The nanobody covered a patch of the C4-dicarboxylate transport transcriptional regulatory protein DctD, from Zetaproteobacteria, where helices bearing acidic and hydrophobic side chains lie beside a loop containing proline and phenylalanine. All structures and shifts in binding described here were computed, and none was checked by experiment.

Target sequence: MPIYIVDDNSDLSEFLSCLLTDIGYTTHSFSHPSDAIAHMQKTRQKPSILITDYNLPAMNGFELHLKALSLFENIKTIVISGRNVSEKIGKLHFLQKPFSPDEIAQLIQSIKTNDE

Starting nanobody: EVQLVESGGGVVQPGRSLRLSCAASGFPFRHYYMHWVRQAPGKGLEWIGNIRVRGRTDYNPSLKSLVTISRDDSTNTLYLQMNSLRAEDTAIYYCARAGIVGYENPRDISGLDSWGKGTLVTVSS

Here is the predicted structure of the unmutated complex.
């Protein structure tokens, strides 16, 4: 199951794709949340993790999570933001920018370990 | 045990070119943005540029026509190519690692968590 990356910042998307591919994950990157939703609908494949910026065109990352939940149960989502939005995203995982490569790698490992 | 070791400095005549190297060890080099920074005698630190994962670069606009940054992830080596050197390019040149990503300003050196000892370049006629 691929990891989805939804962020309109191409530099951060490229960093995440490079890091996650190197540690053995398949990734799909989207600059617009509607494209991520369309891909989920077309493929009918649940993303193993949805990584999303909070600020997106047309909707925020929490709203994107809710739309993914309408398609698949038990979606695991990491929200990334330059501001602390943890009170706006319920129980979703949160990572505040700036962060280290180790921080995101460790968070993904912990989420994947809990899938077992 | 992050280590960054610069080399390739020395005395060079104005108008000539020079390539500096930085050997990295103790961390997964290919996952980190890398930077070059210099300090001329009696001056503050001046950011030269960076290189991101997969090779994308940003440069200080005042130096952009003179420098090229590259990386070789197979040998964990960062490079700085400098052309058309002038006396004002005399400086200690530092290799540094960005410990964080998601910065809005690539010139902000506060996120550089590991530095080499530097290599001296002297441009002298």
């Amino acid at each position: 199951m691929p990891i989805y990356i939804v962020d309109d910042n191409s530099d951060l998307s490229e960093f995440l794709s490079c890091l996650l591919t190197d540690i053995g994950y398949t990734t799909h990157s989207f600059s617009h949340p509607s494209d991520a939703i369309a891909h989920m609908q077309k493929t009918r494949q649940k993303p193993s993790i949805l990584i999303t910026d909070y600020n997106l065109p047309a909707m925020n990352g929490f709203e994107l999570h809710l739309k993914a939940l309408s398609l698949f149960e038990n979606i695991k989502t990491i929200v990334i933001s330059g501001r602390n939005v943890s009170e706006k995203i319920g129980k979703l995982h949160f990572l505040q920018k700036p962060f280290s490569p180790d921080e995101i790698a460790q968070l993904i490992q912990s989420i994947k370990t809990n899938d077992e | 045990e992050v280590q960054l070791v610069e080399s390739g400095g020395g005395v060079v005549q104005p108008g000539r070119s020079l390539r500096l190297s930085c050997a990295a060890s103790g961390f997964p080099f290919r996952h980190y943005y890398m930077h070059w920074v210099r300090q001329a005698p009696g001056k503050g630190l001046e950011w030269i540029g960076n290189i991101r994962v997969r090779g994308r670069t940003d440069y200080n606009p005042s130096l952009k026509s003179l420098v090229t940054i590259s990386r070789d992830d197979s040998t964990n080596t960062l490079y700085l190519q400098m052309n058309s050197l002038r006396a004002e390019d005399t400086a200690i040149y530092y290799c540094a690692r960005a410990g964080i990503v998601g910065y809005e300003n690539p010139r902000d050196i506060s996120g550089l968590d590991s530095w080499g000892k530097g290599t001296l370049v002297t441009v002298s006629s």

Numbering is sequential along each chain, not by an antibody scheme. Initially, the binder's CDR1 contacted target F15, L19, D22 and P101, CDR2 met target D11, E14, F15 and C18, and CDR3 lay against target F15, P98 and F99.

In round 1, I100L in CDR3 was predicted to boost binding. Isoleucine had rested against target P98 and F99; leucine kept both and reached target S100, while binder Y103 gained contact with P98. Moving the side chain's branch point may have eased the fit against this loop. The variant became the working design.

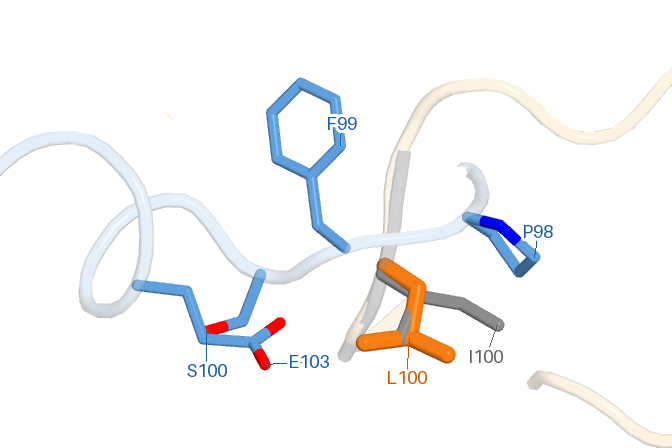
I100L beside target P98, F99 and S100, with the old side chain gray, the new one orange and target residues blue. In every panel, a dashed line is a polar contact in that particular model; some don't hold up in repeat predictions, and the text doesn't count them.

Round 2 tried L100I/G102E, which was predicted to bind far worse. Binder G102 had only grazed the target, whereas glutamate formed a salt bridge with target K97 and a hydrogen bond to N9. Despite these and other gains, position 100 lost target F99 and S100, and binder Y33, R52 and Y103 lost packing contacts. Accommodating the glutamate may have shifted the interface, though it was not tested alone.

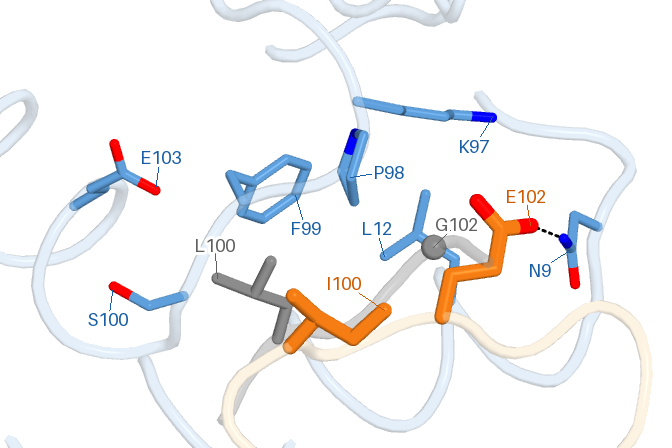
L100I/G102E with target N9, K97, P98, F99 and S100.

R30E, in round 3, was predicted to diminish binding sharply. This CDR1 arginine had formed a salt bridge with target D22, and the variant could not be placed reliably. Repulsion between the two acids is a plausible cause.

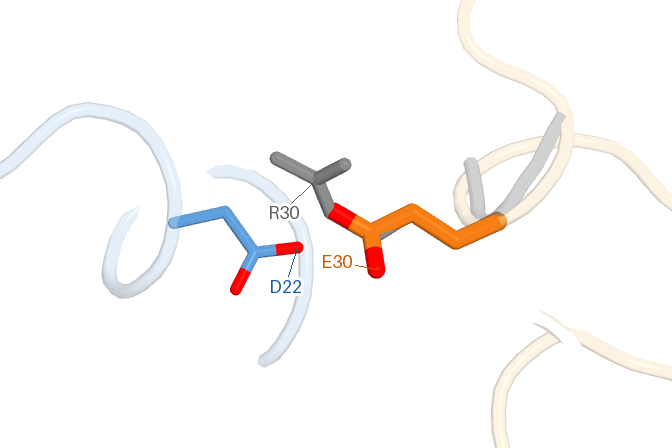
R30E near target D22, overlaid on the earlier design's pose.

Round 4 combined Y33F/V101I and was predicted to be neutral. In CDR1, phenylalanine kept the tyrosine's contact with target F15 and added D11. In CDR3, isoleucine preserved valine's packing against target L12, F15 and F99 and its backbone hydrogen bond with F99. These conservative changes appeared tolerable but were not kept.

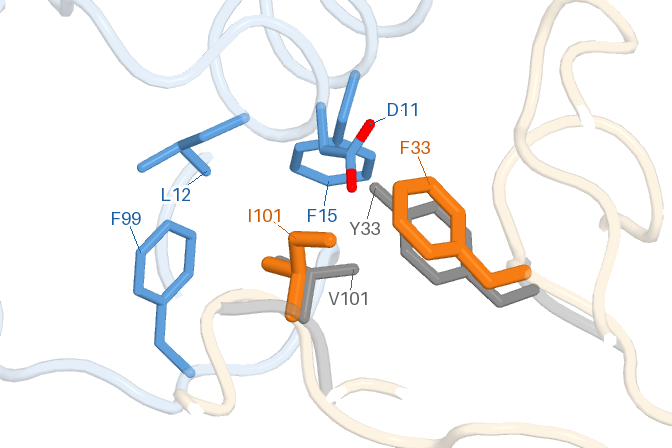
Y33F/V101I with target D11, L12, F15 and F99.

In round 5, G99M/L100I was predicted to be strongly deleterious. Binder G99 had sat at the edge of contact with target S100 and P101, and no dependable pose emerged for the variant. Methionine may have been too bulky there, but the pair also undid the first round's change.

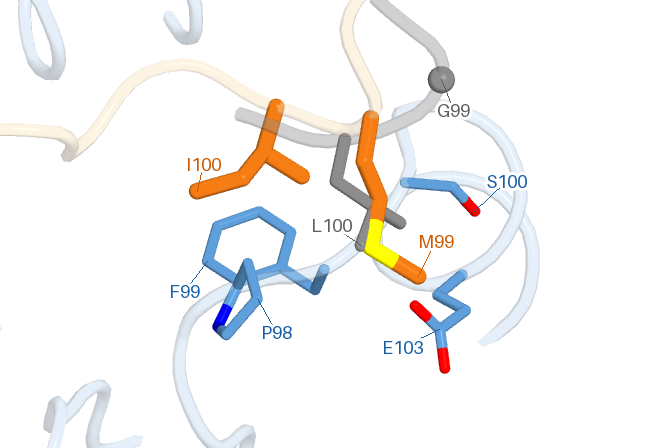
G99M/L100I with target P98, F99 and S100.

With L100V in round 6, predicted binding stayed about the same. Valine touched target P98, F99 and S100 just as leucine had, suggesting that a shorter side chain could cover this loop. The working design retained leucine.

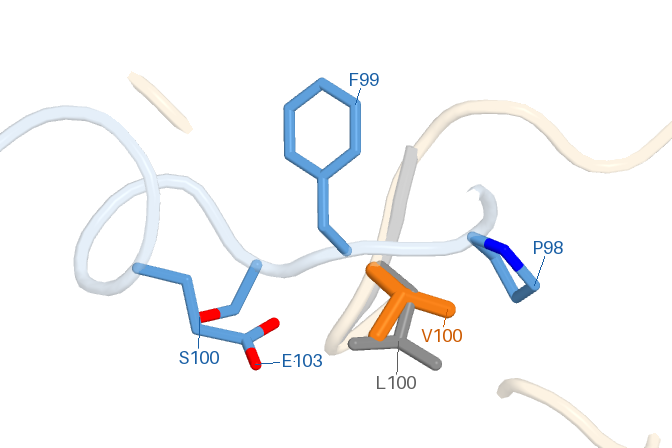
L100V beside target P98, F99 and S100.

Round 7's R30M/V101P was predicted to bind much worse. With no trustworthy pose, the explanation rests on chemistry: methionine cannot reproduce the salt bridge to target D22, and proline, which lacks an amide hydrogen and constrains the chain, could disrupt the backbone pairing with target F99. Their separate effects were unresolved.

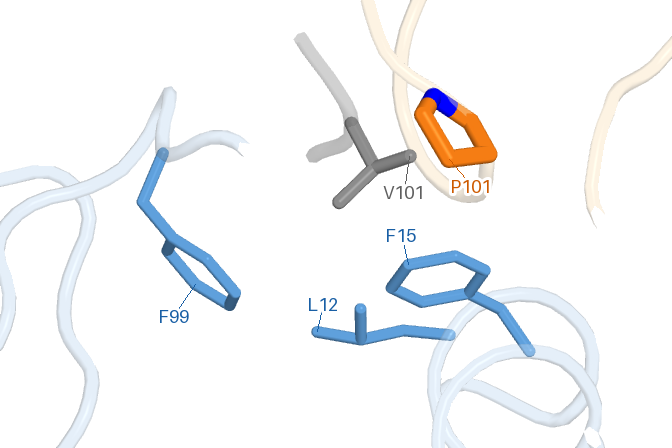
V101P with target L12, F15 and F99.

H31I, in round 8, was predicted to be neutral. The CDR1 histidine had touched target L19 and hydrogen-bonded to D22; isoleucine lay against C18 and L19, and binder V53 gained contact with target E14. Added packing may have offset the lost polar bond. Histidine was retained.

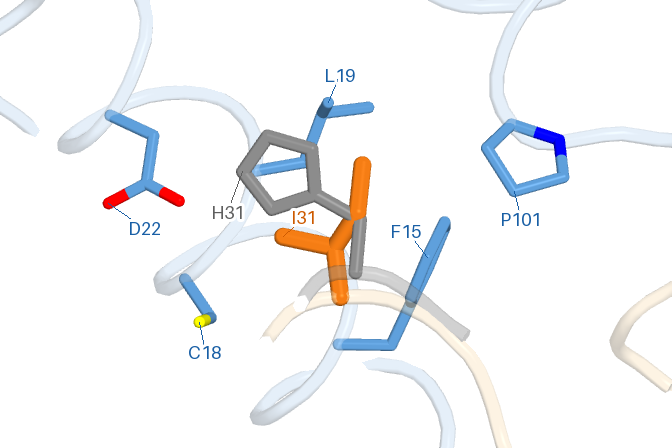
H31I among target F15, C18, L19, D22 and P101.

Round 9 introduced G99D, which was predicted to diminish binding. Like glycine, aspartate only brushed target S100 and P101, so the contacts did not explain the result. This CDR3 position may need glycine's small size or backbone freedom, which would also fit the methionine variant.

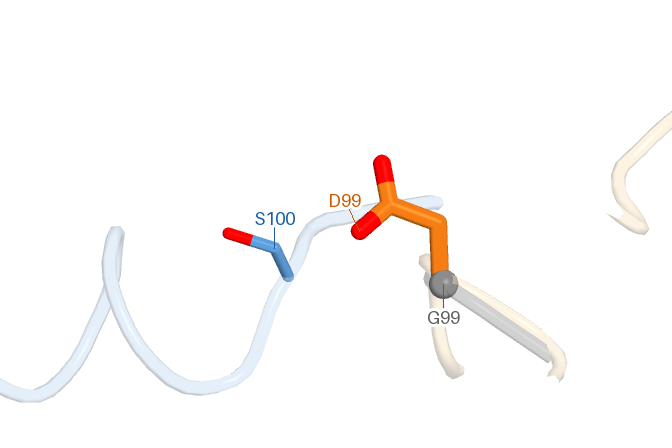
G99D near target S100.

In round 10, V101L was predicted to bind far worse. The backbone hydrogen bond to target F99 and contact with F15 survived, but leucine traded packing against target L12 and F99 for P101, and binder Y33 lost its contact with F15. Valine and isoleucine both branch next to the backbone, a shape that seemed to suit this hydrophobic patch better.

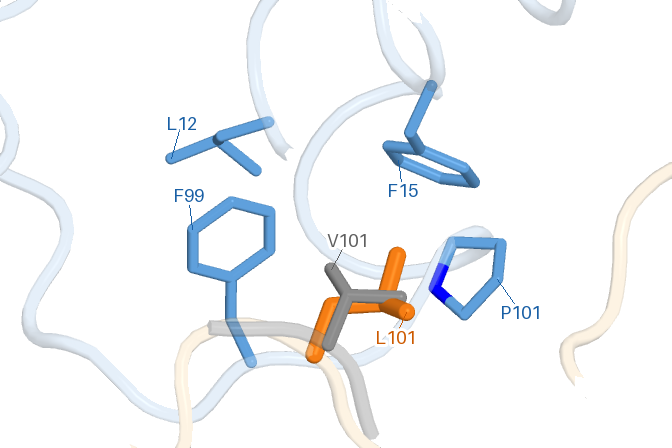
V101L with target L12, F15, F99 and P101.

R52E/L100F, in round 11, was predicted to be deleterious. In CDR2, a salt bridge to target D11 gave way to a glutamate close to the acids D11 and E14. Phenylalanine kept leucine's contacts with the target loop. Charge repulsion is therefore the likelier cause, although neither change was tried alone.

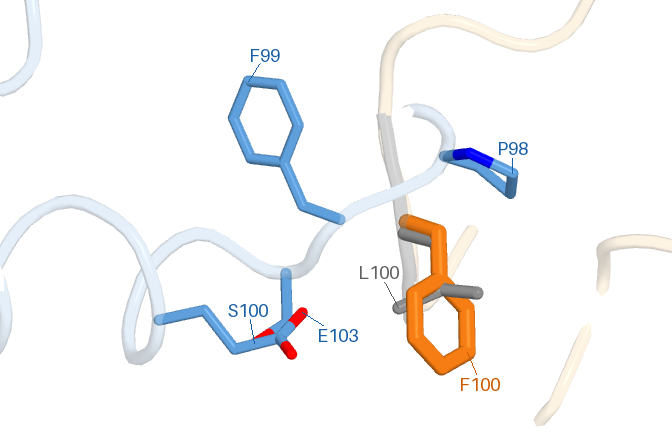
L100F beside target P98, F99 and S100.

Round 12 paired R30M/Y32V in CDR1 and was predicted to diminish binding greatly. It removed both the arginine bridging to target D22 and the ring resting on target P101. The resulting pose was too uncertain to show which loss mattered more.

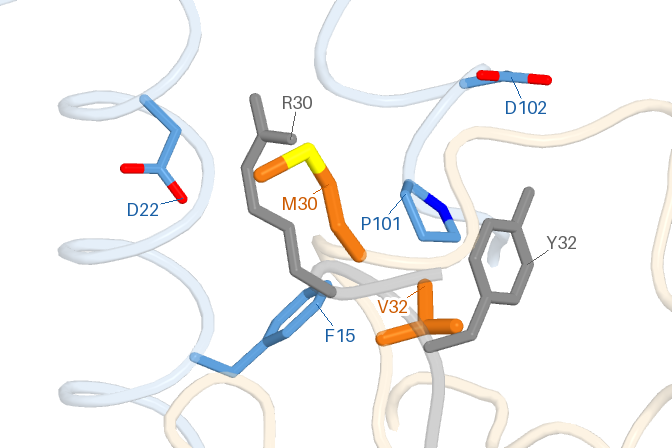
R30M/Y32V with target F15, D22, P101 and D102.

For R30G/Y103R in round 13, the prediction was essentially unchanged binding. Glycine gave up the salt bridge to target D22 and made no stable contact, while the CDR3 arginine took over tyrosine's packing against target P98. The bridge thus seemed dispensable in this pairing, so its loss alone may not explain the other results at binder position 30. Neither change was kept.

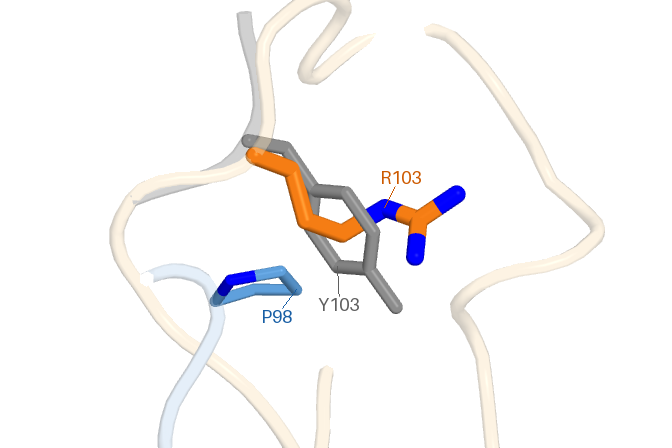
Y103R beside target P98.

R54G, in round 14's place in the sequence of CDR changes, had not yet been made; that round tried V101P/Y103P, which was predicted to be severely deleterious. Valine had packed into target L12, F15 and F99, and tyrosine against P98. The variant had no reliable pose, but two prolines could have distorted CDR3 and its backbone bond to target F99.

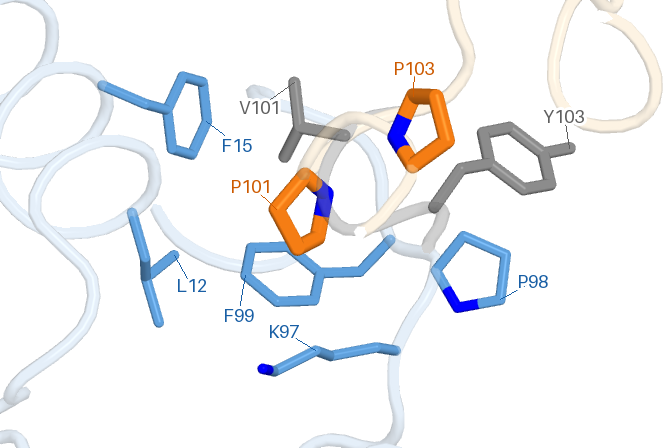
V101P/Y103P with target L12, F15, K97, P98 and F99.

In round 15, R54G was predicted to have little effect on binding. The CDR2 arginine had lain against target E14 and C18 without a salt bridge, and glycine merely skimmed E14. That packing apparently contributed little. The working design kept arginine.

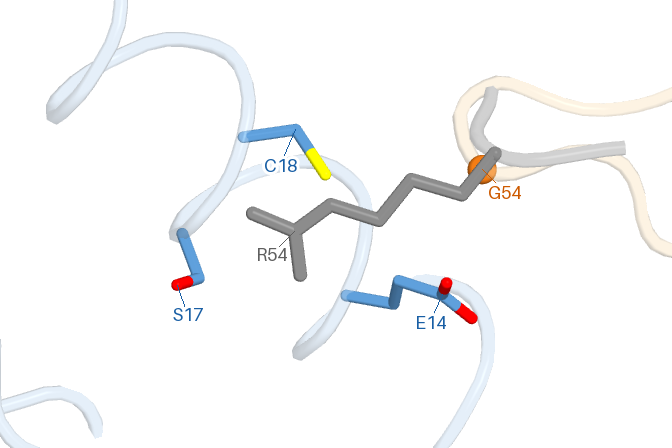
R54G near target E14, S17 and C18.

Round 16 brought G55D/L100G, which was predicted to bind better. Binder position 55, in CDR2, made no lasting target contact before or after, and glycine at 100 gave up leucine's packing, only grazing target F99 and S100. Elsewhere, binder H31 gained target P101, and binder V53 and R56 gained packing against target E14. Target D11 lost its packing with R52 and its salt bridge with R56. The loops may have resettled, but the contacts did not clearly explain the gain or assign it to either change. Both were carried forward.

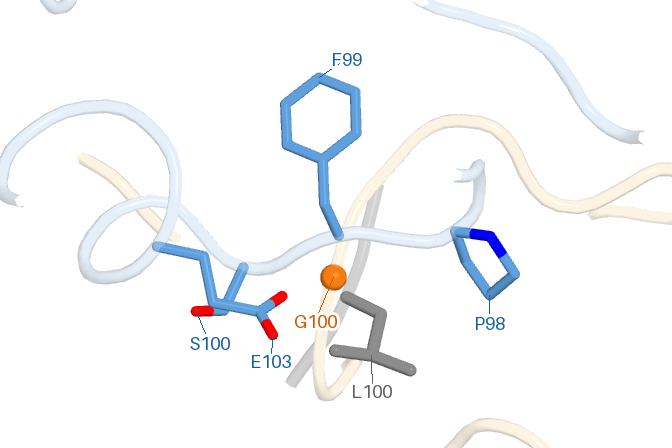
L100G beside target P98, F99 and S100.

The best design overall differed from the start by G55D/L100G. It was predicted to bind far better than the starting nanobody, and its interface was modelled with confidence.

Final nanobody: EVQLVESGGGVVQPGRSLRLSCAASGFPFRHYYMHWVRQAPGKGLEWIGNIRVRDRTDYNPSLKSLVTISRDDSTNTLYLQMNSLRAEDTAIYYCARAGGVGYENPRDISGLDSWGKGTLVTVSS

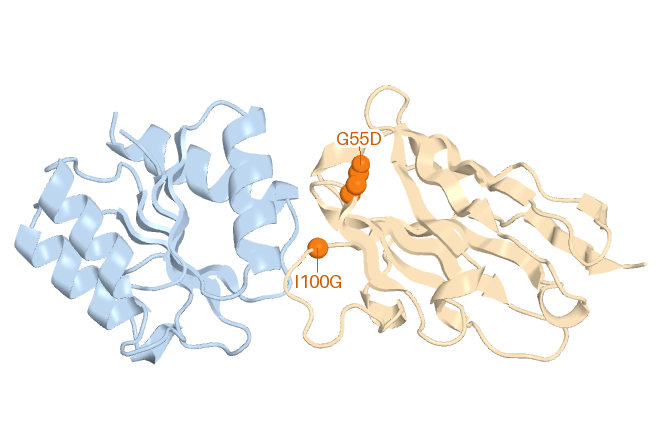
The final complex, with the target pale blue, the binder pale orange and the changes G55D/L100G as orange spheres.

The predictions favor a binder with a beta-branched hydrophobic residue at 101, valine or possibly isoleucine, seated against target L12, F15 and F99 and bonded to the F99 backbone. Around it, the best design placed aromatic rings at binder 32 and 33 against target P101 and F15, and valine at 53 against F15 and C18. Its arginines at 30, 52 and 56 paired with target D22, D11 and E14, respectively. Glycine is favored at binder 99, whereas 31, 54 and 103 appear more permissive, and 100 needed no side chain when accompanied by G55D. The predictions argue against acids facing the target's acidic residues, leucine or proline at binder 101, and added bulk or charge at binder 99.